# Designing a minibinder for a UspA domain-containing protein

The target is a UspA domain-containing protein from Desulfobacterales.

Target sequence: MPKVHTIMVAIDFSKYSQPTAEYAAQMAHDLDADLIFINIINQRDIDAAQSIMATYGTLQNDQFLTDRLRDRHEALDGLIQSCHAESSRTRGLVRIGLPYQKLLESIDEEKPDLLIMATKGRTDLADVVMGSCARAMYRRSPIPLLSIRGDKFFGR

Starting binder sequence: MKSEEELAKKLLDLYPEVINAFIKSGITEAVLAVEDKEERARVALILRLKEDGSLEVKLRMRRN

Every structure and change in binding described here is a computer prediction rather than an experimental observation.

## Step 1: Leu32 to Ala, Val34 to Ile, Ile46 to Val

What comes of resizing these hydrophobic side chains in the binder's strands?

The combination is predicted to be severely damaging, so the starting design remains the incumbent, the best so far. Leu32 only grazes target Pro144, Leu145 and Leu146, and Ala no longer reaches the proline. Ile34 rests on Pro144 as Val did, while position 46 has no lasting target contact. Binder Arg42 loses its hydrogen bond to the backbone of target Arg140, though Glu29 gains one with target Arg149. These modest changes hardly explain so large a setback.

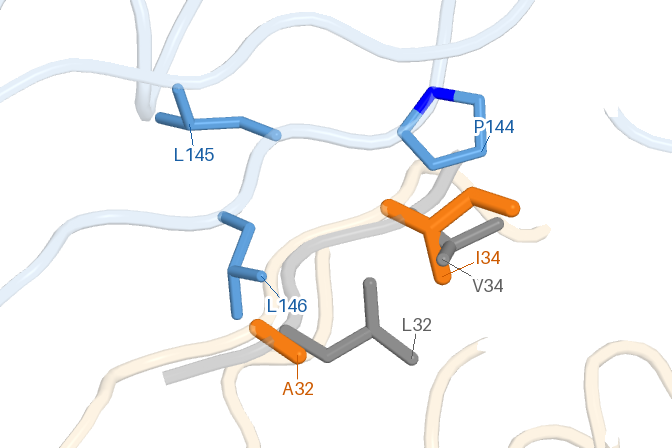
Leu32 to Ala and Val34 to Ile beside target Pro144, Leu145 and Leu146, with old side chains gray, new ones orange and target residues blue. Each close-up shows one of several predicted models, with close polar atoms joined by dashes; the text follows the consensus of the predictions, so the two can differ.

## Step 2: Tyr15 to Phe, Ser25 to Asp, Arg48 to Trp

How does the binder take a lost hydroxyl, a new acid and a tryptophan?

These mutations are predicted to be damaging. In its loop, Tyr15 lies against target Pro2 and Pro144, whereas Phe holds neither. Asp25 keeps the serine's contact with target Tyr23, and position 48 stays off the interface. The binder shifts, gaining some contacts along its first helix while its second lets go of target Met1 and Met27.

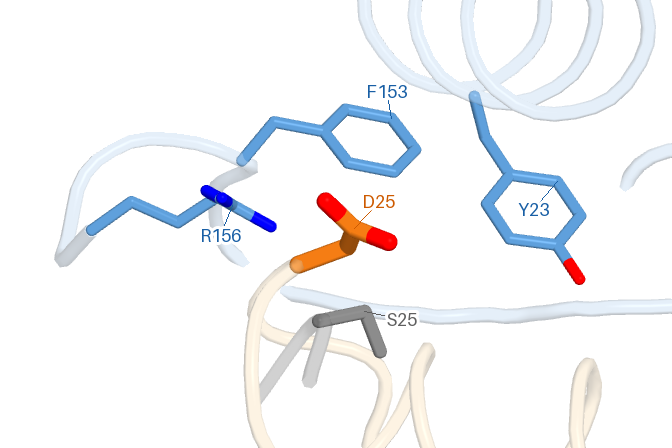
Ser25 to Asp near target Tyr23, Phe153 and Arg156, with the old binder overlaid on the new pose.

## Step 3: Tyr15 to Phe, Val31 to Ile, Arg62 to Trp

What if Phe15 comes with two strand mutations instead?

The predicted effect is again damaging. This time Phe15 retains both target prolines, so the hydroxyl is not essential for those contacts. Ile31 keeps the backbone hydrogen bond to target Ser147 and adds packing on Thr123 and Tyr138. Trp62 brushes target Arg139, where Arg brushed Tyr138. The contacts offer no clear reason for the decline.

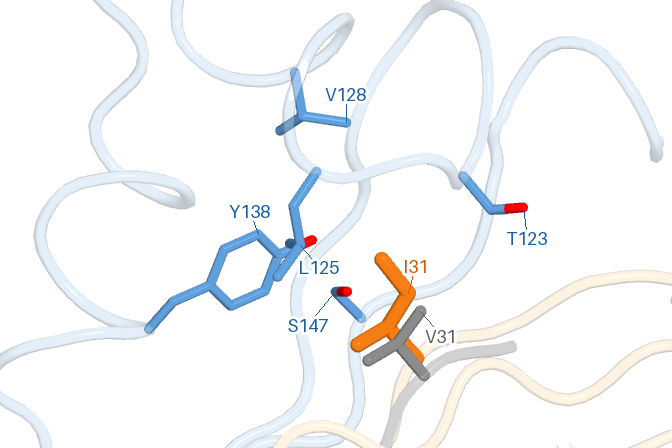
Val31 to Ile among target Thr123, Leu125, Val128, Tyr138 and Ser147.

## Step 4: Thr28 to Arg, Ala33 to Val, Leu59 to Pro

Where do a loop arginine, a strand valine and a strand proline lead?

Together they are predicted to be advantageous, and all three enter the incumbent. Val33, like Ala, packs on target Tyr138 and hydrogen-bonds to the backbone of Leu145. Positions 28 and 59 make no persistent target contact before or after. Binder Ala30 now meets target Ile148 and Val31 meets Thr123, while Ala44 leaves Tyr138. Valine favors strands and may steady the pairing with the target, but its contribution is not isolated.

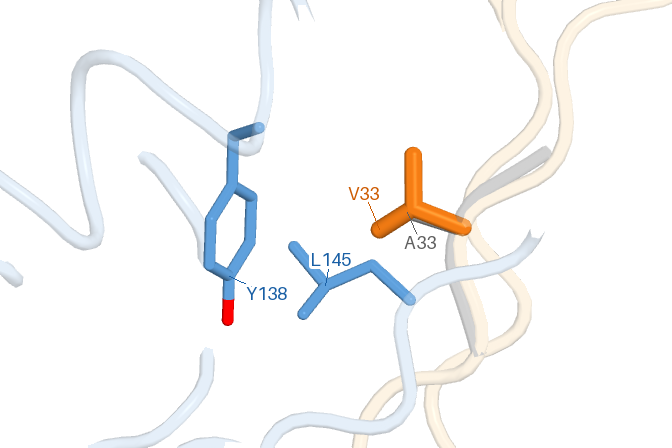
Ala33 to Val next to target Tyr138 and Leu145.

## Step 5: Ser25 to Pro, Glu29 to Asp, Val31 to Tyr

What happens with proline in the second helix, and a shorter acid and an aromatic ring in the first strand?

The prediction is that they are severely damaging. Glu29 forms a salt bridge with target Arg149. Asp still touches that residue and bonds to its backbone, but loses the bridge and sits near the like-charged target Asp151. Tyr31 keeps its backbone bond to target Ser147 while trading Thr123 and Tyr138 for Met130. Pro25 stays on target Tyr23. Poorer charge pairing is a plausible cause, though proline may also strain the helix.

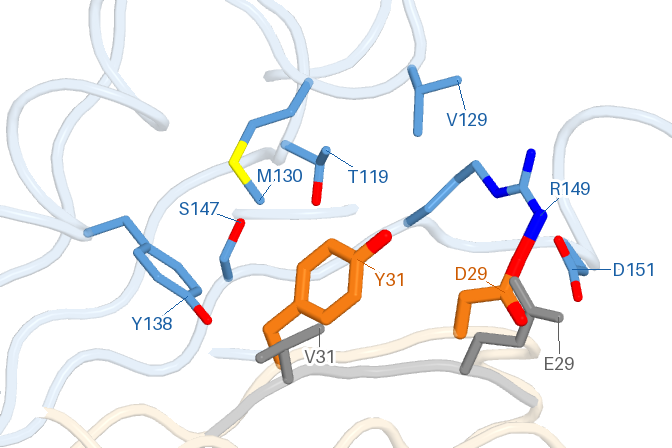
Val31 to Tyr and Glu29 to Asp, with target residues including Met130, Tyr138, Ser147, Arg149 and Asp151.

## Step 6: Ala21 to Met, Ile27 to Tyr, Arg42 to Lys

How do two larger side chains fare alongside a swap of basic residues?

This set is predicted to be damaging, and the binder shifts position. Met21 extends the alanine's contact with target Met27 to Gln26 and Asp30. Tyr27 stays on target Tyr23, exchanges Phe153 for Ile148 and Lys152, and bonds to the backbone of Pro19. Arg42 hydrogen-bonds to the backbone of target Arg139, Arg140 and Ser141, but Lys holds only Ser141. Arginine's broad guanidinium group can serve several carbonyls at once, so losing it may outweigh the gains.

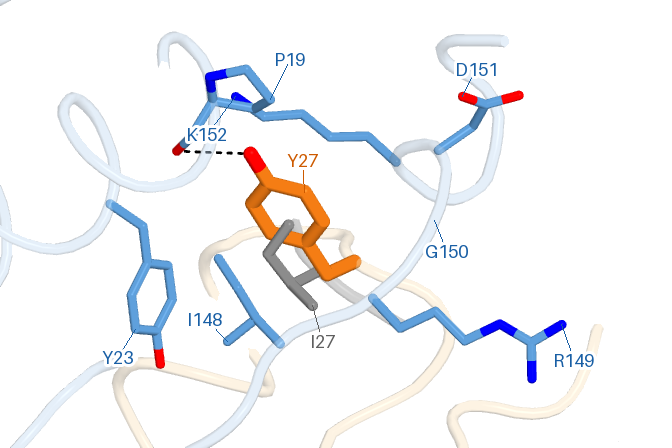
Ile27 to Tyr amid target residues including Pro19, Tyr23, Ile148 and Lys152.

## Step 7: Ala21 to Leu

What does leucine alone do in the binder's second helix?

It is predicted to be advantageous and joins the incumbent. Where Ala touches only target Met27, Leu spans Tyr23, Gln26 and Met27, probably burying more of that helix's nonpolar surface. Binder Leu14, Tyr15 and Glu17 also engage target Met1 in place of Pro16. The gain comes despite losing the salt bridge from binder Lys24 to target Asp30 and the contact of Ser25 with Tyr23. Methionine also reached further here, so its companion mutations may have masked a benefit.

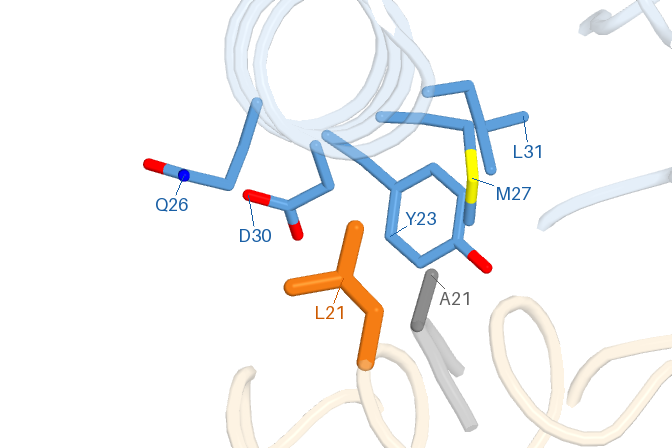
Ala21 to Leu facing target Tyr23, Gln26, Met27, Asp30 and Leu31.

## Step 8: Arg40 to Gly

Does removing a side chain from the second strand matter?

The mutation is predicted to be tolerated, with essentially no change, and the incumbent keeps Arg40. Neither residue has a stable contact with the target, which likely explains the indifference.

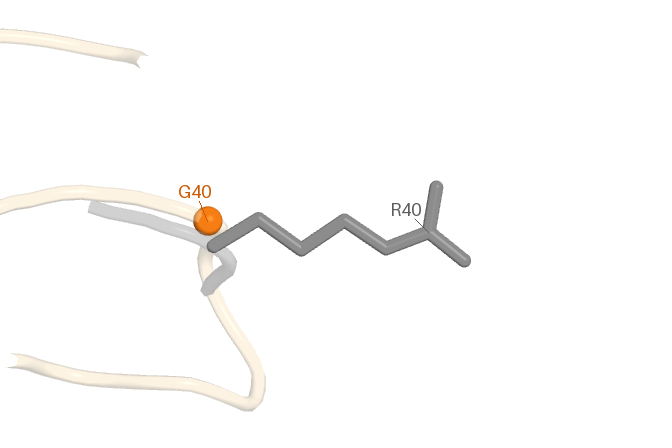
Arg40 to Gly, with no target residue near enough to show.

## Step 9: Val34 to Leu

What follows from lengthening this side chain in the first strand?

Leucine is predicted to be damaging. It packs on target Pro144 just as Val does, and binder Leu32 and Val33 gain packing on the target's strand. However, binder Leu14 loses its backbone bond to target Met1, and Arg42 no longer lies against Arg140. The site may simply fit valine's compact shape, a reading consistent with the earlier Ile34 variant.

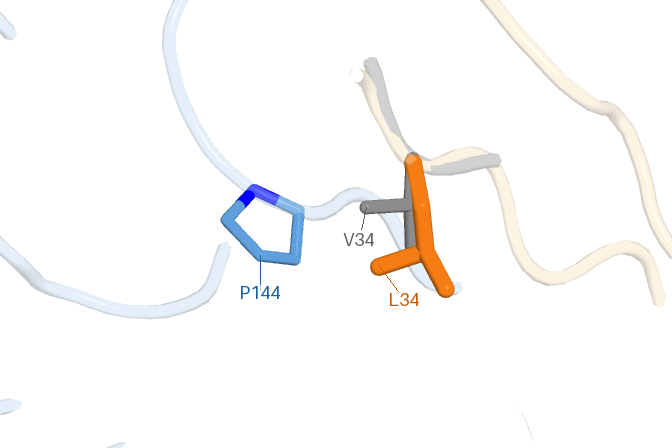
Val34 to Leu beside target Pro144.

## Step 10: Glu4 to Val, Gly26 to Pro, Asn64 to His

What is the effect of a loop proline plus mutations near both ends of the binder?

All three together are predicted to be tolerated, and none is carried forward. Gly26 skims target Phe153 and Arg156, while Pro makes a backbone hydrogen bond with Phe154, and binder Glu29 picks up target Lys152. Positions 4 and 64 remain out of contact. The added contacts bring no net predicted benefit.

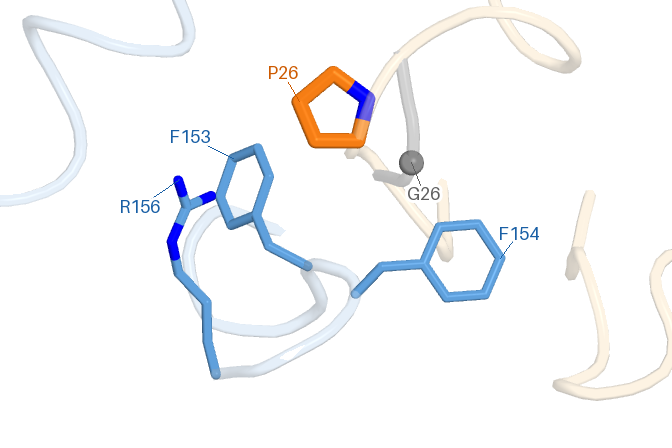
Gly26 to Pro near target Phe153, Phe154 and Arg156.

## Step 11: Leu14 to Glu, Ile27 to Val, Arg62 to Lys

How does an acid in the first helix combine with two conservative swaps?

The result is predicted to be damaging. Leu14 bonds to the backbone of target Met1 and packs on Pro2; Glu hardly reaches either, and binder Tyr15 also leaves Pro2. Val27 retains target Tyr23 and Ile148 and adds Phe153. Lys62, like Arg, sits near the positive target Arg139. A looser hold on the target's N-terminus could contribute, but this step cannot separate the causes.

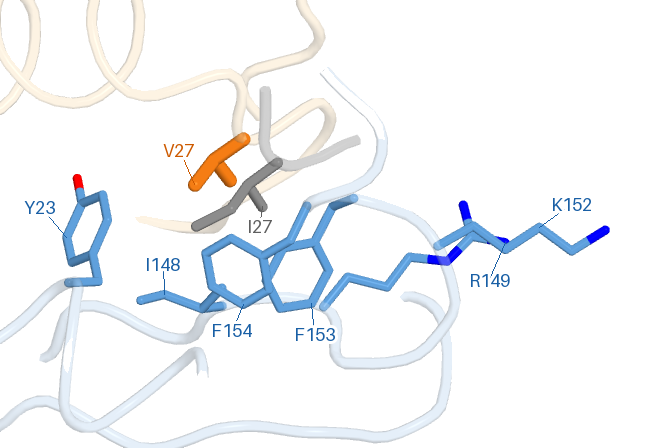
Ile27 to Val among target Tyr23, Ile148, Arg149, Lys152, Phe153 and Phe154.

## Step 12: Leu14 to Met, Glu17 to Leu, Arg62 to Glu

What about two helix mutations with a charge reversal in the third strand?

Their predicted effect is severely damaging. Glu62 turns the like-charge encounter with target Arg139 into a salt bridge. Meanwhile Met14 keeps target Pro2 but loses the bond to Met1, Leu17 keeps target Leu31 but also releases Met1, and binder Arg28 leaves target Lys152. The new bridge evidently cannot offset the costs, though the lost contacts may not be the whole explanation.

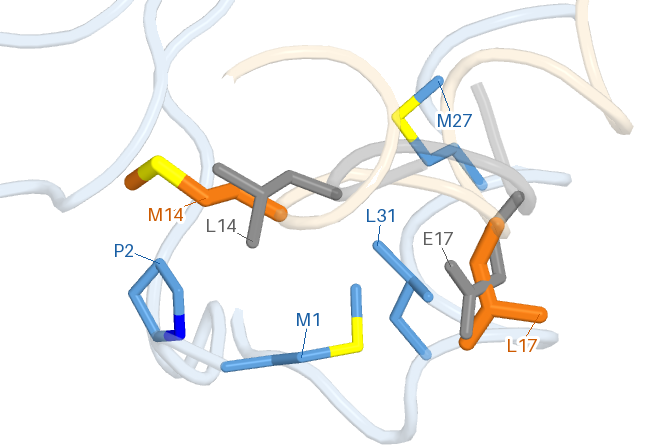
Glu17 to Leu and Leu14 to Met beside target Met1, Pro2, Met27 and Leu31.

## Step 13: Ile27 to Val, Ala30 to Trp, Arg42 to Asp

What do a smaller loop residue, a strand tryptophan and an aspartate produce?

They are predicted to be severely damaging, and no reliable bound arrangement emerges. In the incumbent, Ile27 rests on target Tyr23 and Ile148, and Ala30 lightly touches the target strand from Leu146 to Arg149, where Trp may not fit. Asp42 cannot donate the arginine's side-chain hydrogen bonds to the target backbone. Both explanations are inferences, since the variant's contacts are unknown.

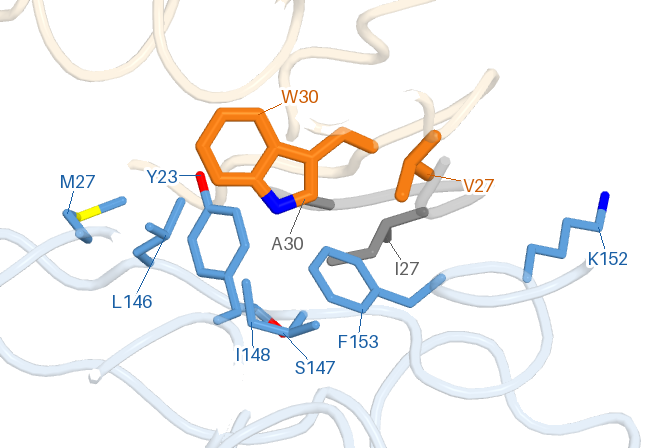
Ala30 to Trp and Ile27 to Val, with target residues including Tyr23, Leu146, Ser147 and Ile148.

## Step 14: Gly26 to Ile, Val33 to Trp, Asp52 to Gln

How do two loop mutations fare with tryptophan further along the first strand?

This trio is predicted to be severely damaging, again leaving the binder's placement uncertain. Val33 sits against target Tyr138 while pairing with Leu145, and a bulky indole could pry the strands apart. Ile26 may also restrict a loop that only skims the target, while Asp52 has no regular contact to lose.

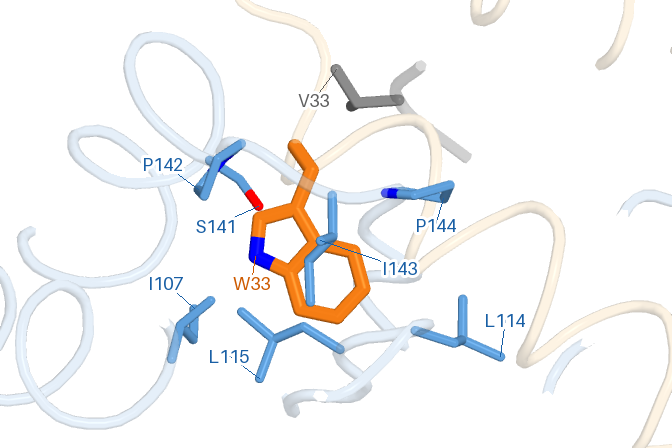
Val33 to Trp overlaid on the earlier design's pose, near target Ile107, Leu114, Leu115 and Ser141 through Pro144.

## Step 15: Leu14 to Glu

What does this glutamate do by itself?

It is predicted to be tolerated, and the incumbent retains Leu14. Glu gives up packing on target Pro2 but preserves the bond to Met1, which runs between backbones and needs no particular side chain. The setback in step 11 therefore probably involves Val27, Lys62 or their interplay with Glu14.

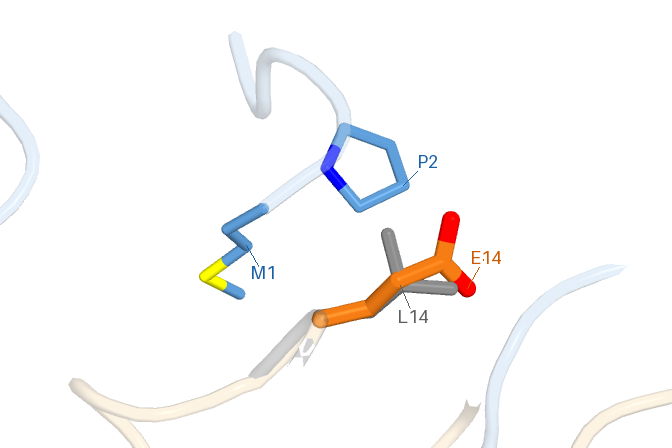
Leu14 to Glu beside target Met1 and Pro2.

## Step 16: Glu17 to Leu, Glu29 to Pro, Arg42 to Gln

What happens when these charged residues become neutral?

The change is predicted to be severely damaging. Pro29 touches target Arg149 and Lys152, but has neither the charge for the salt bridge nor an amide hydrogen, and the backbone bond to Arg149 disappears too. Gln42 holds only target Arg139, where Arg also bonds to Tyr138 and Ser141. Leu17 keeps target Leu31 but again releases Met1. Any of these losses could contribute.

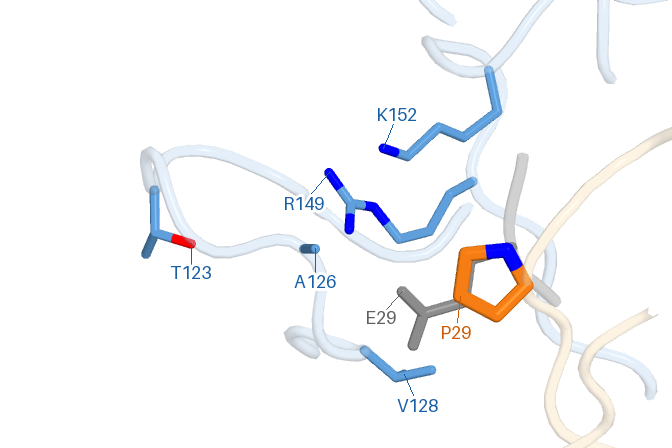
Glu29 to Pro near target Thr123, Ala126, Val128, Arg149 and Lys152.

## What the target asks of a binder

The best design carries Ala21 to Leu, Thr28 to Arg, Ala33 to Val and Leu59 to Pro. It is predicted to bind far better than the start, with a confidently modelled interface.

Final binder sequence: MKSEEELAKKLLDLYPEVINLFIKSGIREAVLVVEDKEERARVALILRLKEDGSLEVKPRMRRN

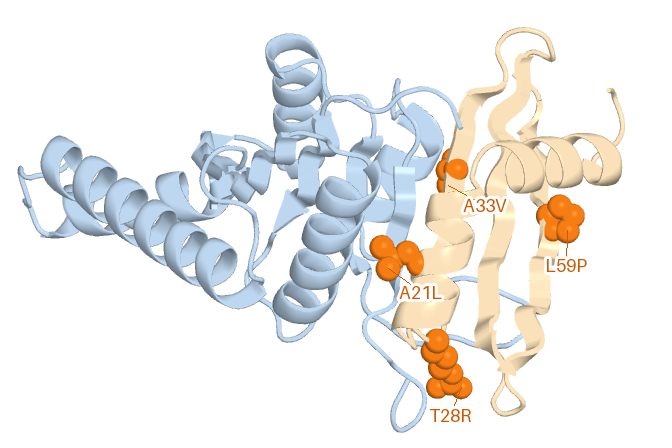
The final complex, with the target pale blue, the binder pale orange and side chains that differ from the start as orange spheres.

The predictions favor a binder strand paired with the target's, through backbone bonds from Glu29, Val31 and Val33 to target Arg149, Ser147 and Leu145. Compact side chains suit binder positions 30, 31, 33 and 34, while the reach and charge of Glu29 suit target Arg149. Binder Arg42 appears best kept for the target backbone from Tyr138 to Ser141, although its replacements always come with other mutations.

On the target's Tyr23 and Met27 helix, they favor hydrophobic packing from binder Val18, Ile27 and especially Leu21, the only improvement shown in isolation. Binder Tyr15 and Glu17 cover the target's N-terminus, and Arg28 lies along target Asp151 to Phe153. Positions 14 and 40 are more forgiving. The predictions discourage Leu34 and, less directly, bulky aromatics in the pairing strand, Asp or Pro at 29, and trading established contacts for a new salt bridge.